The target is an archaeal transcriptional regulator of the Lrp/AsnC family. The site is a patch of strands and loops, with a few helix residues, where hydrophobic side chains lie among charged ones.

Target sequence: MVDKKSAEIDRSDIEEAMKSYYQDEPVKALIGLKVDTKYTDEIAKAVSLYENIVDVYLVTGDMDLLLKGYFENFKVLKDFLVKEVPKITGVKETKTMQVVTTFKEDGKVIDI

The binder is a nanobody, starting from this sequence: QVQLQESGGGLVQAGESLRLSCAASGGTEYIQTMGWFRQAPGKEREFVASIDRSGNTLYAMDFVKGRFTISRDNSKNTLYLQMNSLKPEDTAVYYCAAGLGARPSGEESKYRYWGQGTQVTVSS

Both chains are numbered sequentially, without an antibody scheme. All structures here are modeled, so every effect on binding is a prediction rather than a measurement.

## Design 1: Along CDR3

What does A102G+K110V+R112H do to CDR3, where A102 and K110 hold target E51 and R112 forms a salt bridge with target E72? The calculation strongly disfavors it. No reliable pose emerges, perhaps because several polar links are disturbed at once.

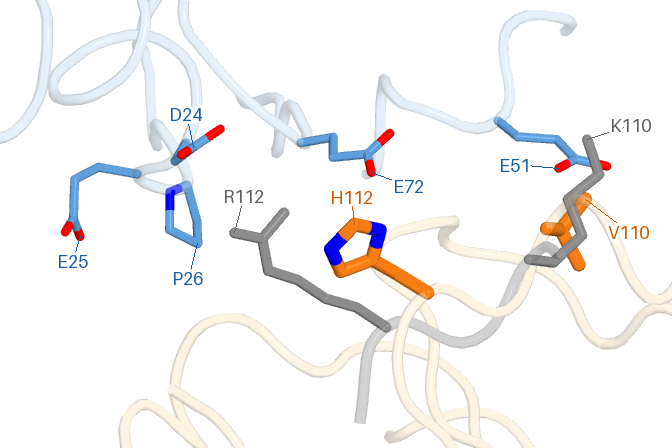
R112H and K110V near target D24, E51 and E72, with old side chains gray, new ones orange and target residues blue. In every panel, a dashed line is a polar contact in that particular model; the text goes by what most predictions agree on, which may be fewer bonds.

## Design 2: Arginine to lysine

R112 also rests on target P26 and hydrogen bonds to the backbones of target D24 and E72. How does R112K compare? It is expected to reduce affinity. Lysine keeps only the D24 bond, suggesting that arginine's branched tip matters beyond its charge.

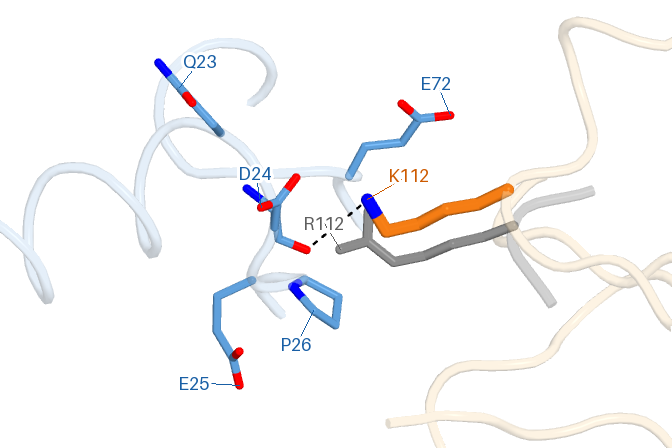
R112K near target D24, P26 and E72.

## Design 3: A charge in CDR1

What about Y30K, replacing a CDR1 ring that lies against target P26, K28 and Y70? Affinity is expected to fall sharply. The binder has no convincing placement, plausibly because lysine removes a flat surface and brings positive charge near target K28.

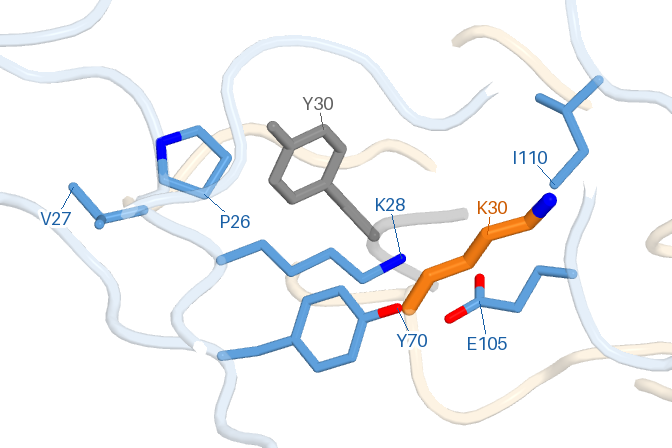
Y30K beside target P26, K28 and Y70.

## Design 4: The end of CDR3

Does Y113I matter, when this tyrosine only grazes target P26? It is heavily disfavored by the calculation, with no dependable pose. That faint contact does not explain the result, though the ring may support the loop's shape.

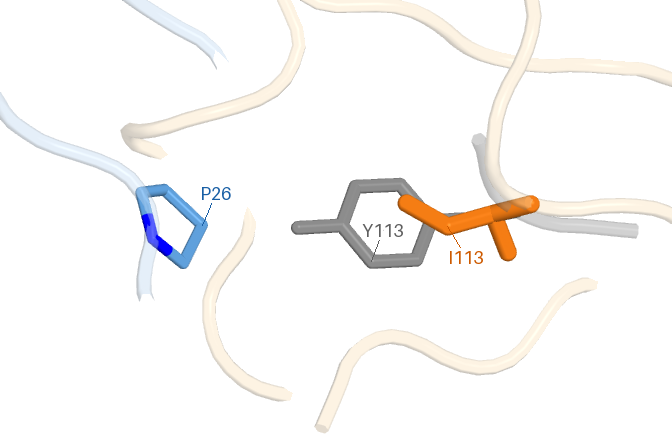
Y113I near target P26.

## Design 5: A larger ring

How does Y30W fare where tyrosine meets target P26, K28 and Y70? It is expected to enhance affinity and becomes the current lead. Tryptophan keeps those contacts and adds target V27, so its broader ring probably covers the patch more fully.

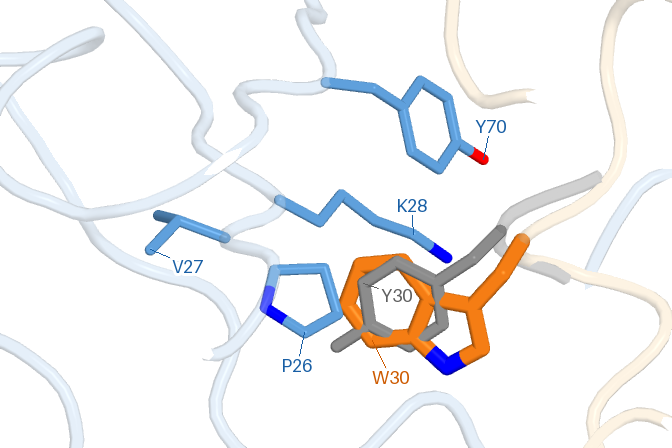
Y30W against target P26, V27, K28 and Y70.

## Design 6: Across two loops

In CDR1, Q32 touches target V54 and Y70, while in CDR3, L100 meets target P26 and E72 and K110 pairs with target E51. What follows from Q32L+L100Y+K110T? The trio is strongly disfavored by the calculation. The pose is uncertain, and either the lost charge or altered packing could contribute.

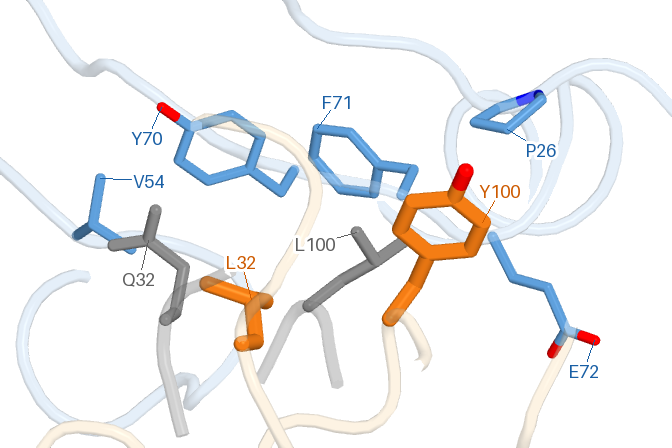
L100Y and Q32L near target P26, V54, Y70 and E72.

## Design 7: The charge of CDR3

What happens with L100M+G101D+R112S, which alters two residues touching target P26 and E72, plus a glycine skimming target E51? A large loss of affinity is expected. No clear binding mode appears. Removing arginine and adding aspartate probably suits this acidic surface poorly.

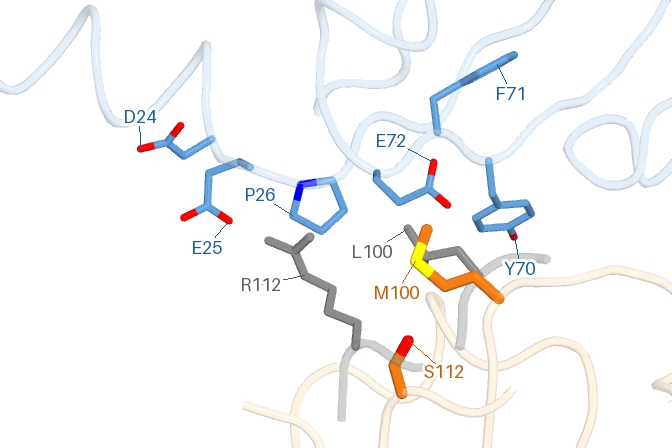
L100M and R112S near target D24, P26 and E72.

## Design 8: Three basic residues

R103 in CDR3 hydrogen bonds to the backbone of target L49, K110 pairs with target E51, and R112 with target D24 and E72. Where does R103L+K110Y+R112K land? Far behind the current lead in the calculation, without a trustworthy pose. R112K was already disfavored alone, but its share here is unknown.

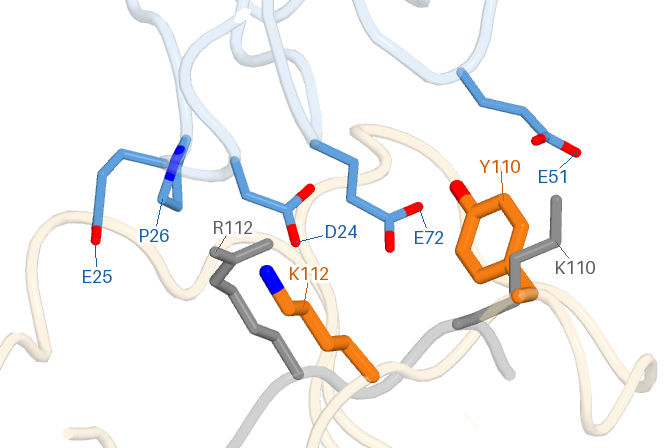
R112K and K110Y near target D24, E51 and E72.

## Design 9: A shorter acid

E29 in CDR1 forms a salt bridge with target K28 and hydrogen bonds with target Y70 and T102. Does E29D shift the balance? Predicted affinity is about the same, and the current lead stays. Aspartate keeps those links and packs against target T102, a gain perhaps offset by its closeness to the like charge of target E105.

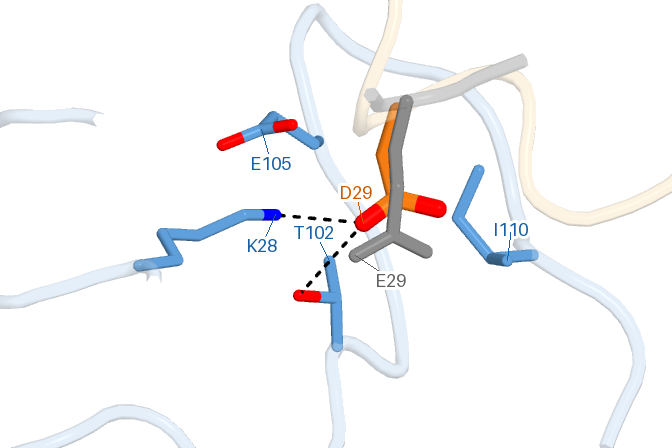
E29D among target K28, T102, E105 and I110.

## Design 10: Ring, methyl and charge

W30 covers target P26, V27, K28 and Y70, A102 shares a backbone hydrogen bond with target E51, and R112 grips target D24 and E72. What does W30F+A102N+R112K do? It is expected to reduce affinity greatly. No credible complex is predicted, possibly because a smaller ring compounds the changes in CDR3.

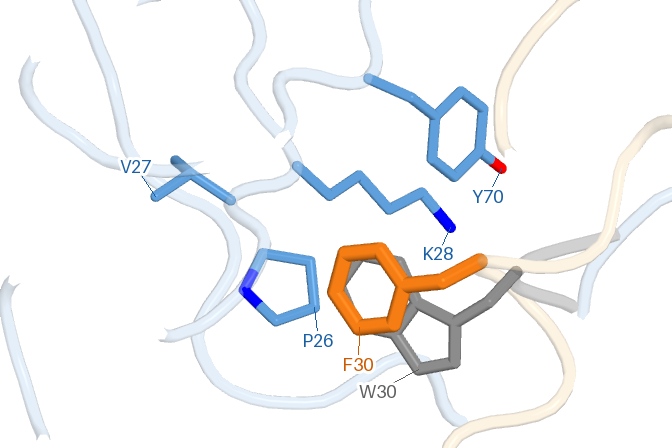
W30F beside target P26, V27, K28 and Y70.

## Design 11: Adding a side chain

G101 hardly reaches target E51, so what comes of G101H? The calculation is essentially indifferent, and the current lead is unchanged. Histidine leans on that glutamate, but the contact seems to add little.

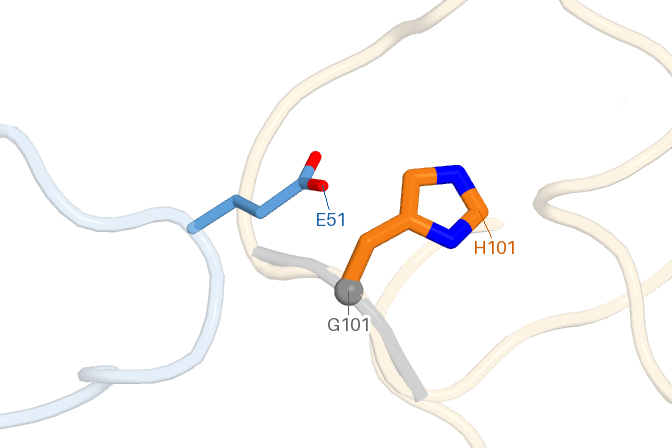
G101H next to target E51.

## Design 12: Arginine to phenylalanine

What if R103F replaces the arginine that bonds to the backbone of target L49? The mutation is favored by the calculation and joins Y30W in the current lead. Phenylalanine lies against target L49, Y50 and E51, and this packing apparently outweighs the lost hydrogen bond.

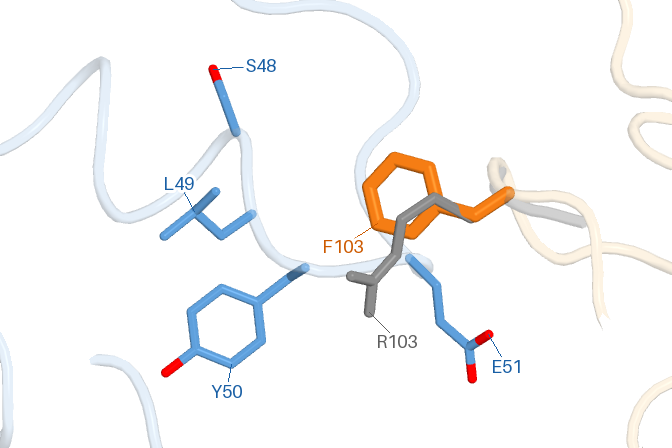
R103F beside target L49, Y50 and E51.

## Design 13: Polar replacements

Q32 touches target V54 and now hydrogen bonds to target Y70, A102 holds target E51, and F103 spans target L49 to E51. How does Q32R+A102N+F103R perform? Lower affinity is expected. R32 lacks the hydrogen bond, N102 loses the backbone pairing, and R103 reaches only target E51. Any of these losses could contribute.

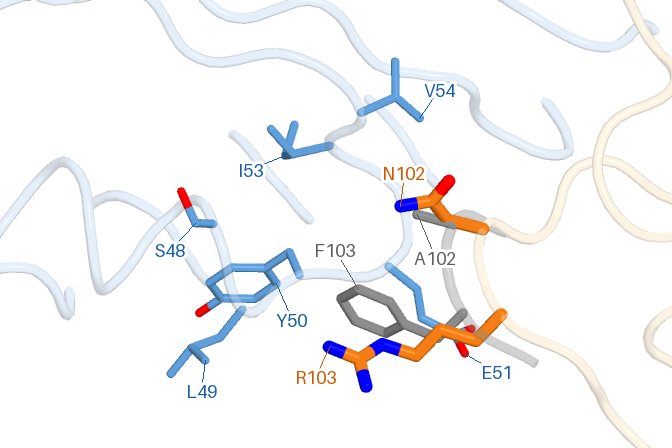
F103R and A102N near target L49, Y50, E51 and V54.

## Design 14: Two shorter, one longer

What about E29D+Q32V+G101H, changing the acid paired with target K28, the glutamine on target V54 and Y70, and the glycine near target E51? The combination is expected to enhance affinity, and all three mutations enter the current lead.

D29 adds contact with target I110, V32 keeps glutamine's packing partners, and H101 rests on target E51. In CDR2, R53 trades its salt bridge with target D106 for one with E105 and hydrogen bonds to target Y70, though it nears the positive target K68. E29D and G101H were each neutral on an earlier lead, which hints at valine or a joint effect, but Q32V is not tested alone.

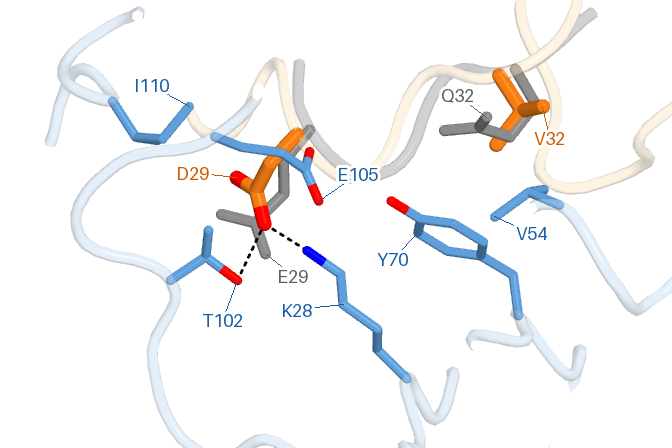
E29D and Q32V near target K28, V54, Y70 and I110.

## Design 15: Leucine, tyrosine and isoleucine

D29 pairs with target K28, W30 covers the patch around target P26, and F103 lies along target L49 to E51. What is the effect of D29L+W30Y+F103I? The calculation disfavors it by a wide margin and finds no reliable pose. Losing a salt bridge along with two favored rings is a likely cause.

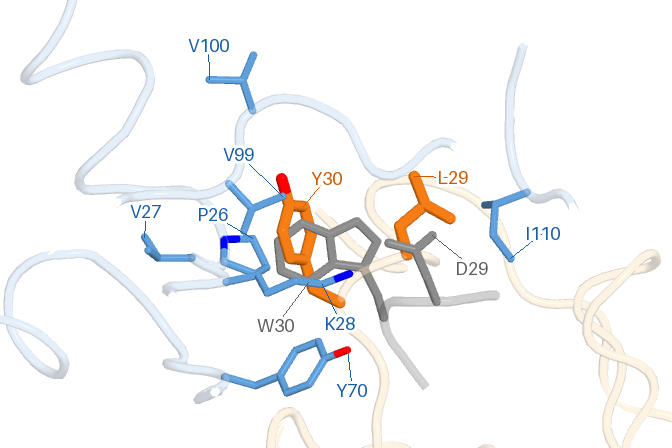
W30Y and D29L near target P26, K28, Y70 and I110.

## Design 16: Valine to tyrosine

How does V32Y fare where valine sits against target V54 and Y70? It is expected to reduce affinity substantially. Tyrosine keeps contact with target V54 but loses Y70, suggesting that the rigid ring fits this space poorly.

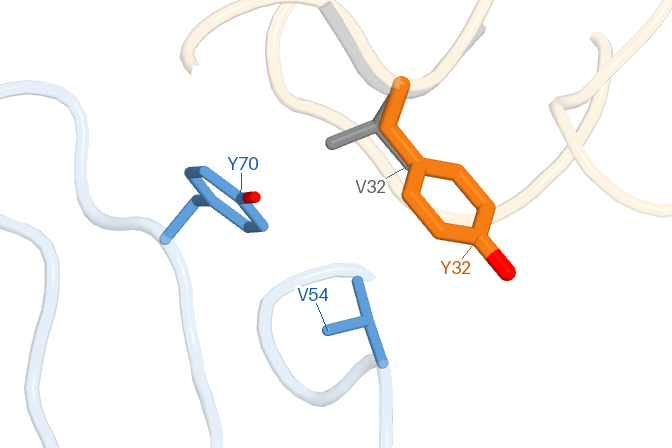
V32Y beside target V54 and Y70.

## Design 17: A tyrosine and two arginines

W30 and V32 both touch target Y70, while F103 covers target L49 to E51. What does W30Y+V32R+F103R bring? It is strongly disfavored by the calculation. Y30 loses target V27 and Y70, and R103 only brushes target E51, although R32 retains valine's partners. Thinner packing in both loops probably contributes.

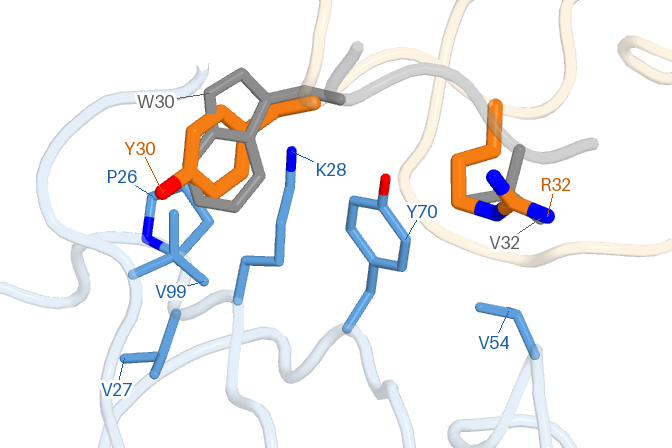
W30Y and V32R near target P26, V27, V54 and Y70.

## What this target wants

The best overall is design 14, carrying E29D+Y30W+Q32V+G101H+R103F. It is strongly favored over the start by the calculation, and its interface is predicted with confidence.

Final sequence: QVQLQESGGGLVQAGESLRLSCAASGGTDWIVTMGWFRQAPGKEREFVASIDRSGNTLYAMDFVKGRFTISRDNSKNTLYLQMNSLKPEDTAVYYCAAGLHAFPSGEESKYRYWGQGTQVTVSS

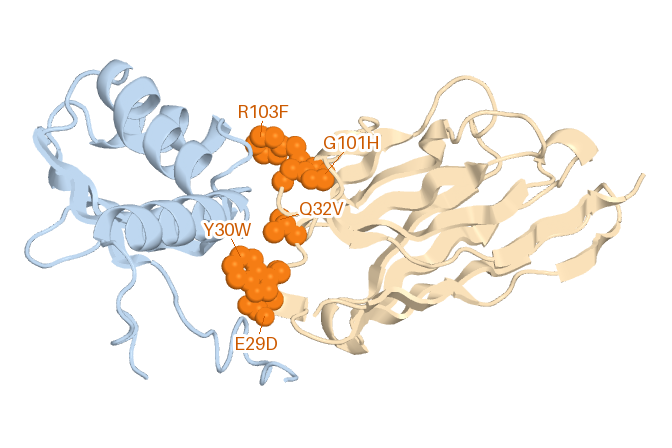
The final complex, with the target pale blue, the binder pale orange and side chains that differ from the start as orange spheres.

The predictions favor two aromatic anchors on the binder: tryptophan at 30, over target P26, V27, K28 and Y70, and phenylalanine at 103, along target L49 to E51. A compact valine at 32 suits target V54 and Y70, at least in the company of D29 and H101.

Around them, the favored designs keep an acid of either length at 29 for target K28, lysine at 110 for target E51, and arginine at 112 for target D24 and E72. They also keep alanine at 102, whose backbone pairs with target E51. The case for A102 and K110 is less direct, since they change only alongside other mutations.

The predictions argue against lysine at 30 or 112, tyrosine at 32 and isoleucine at 113, where even a lightly contacting residue seems to matter. Every design that replaces several of CDR3's established contact residues at once is also disfavored.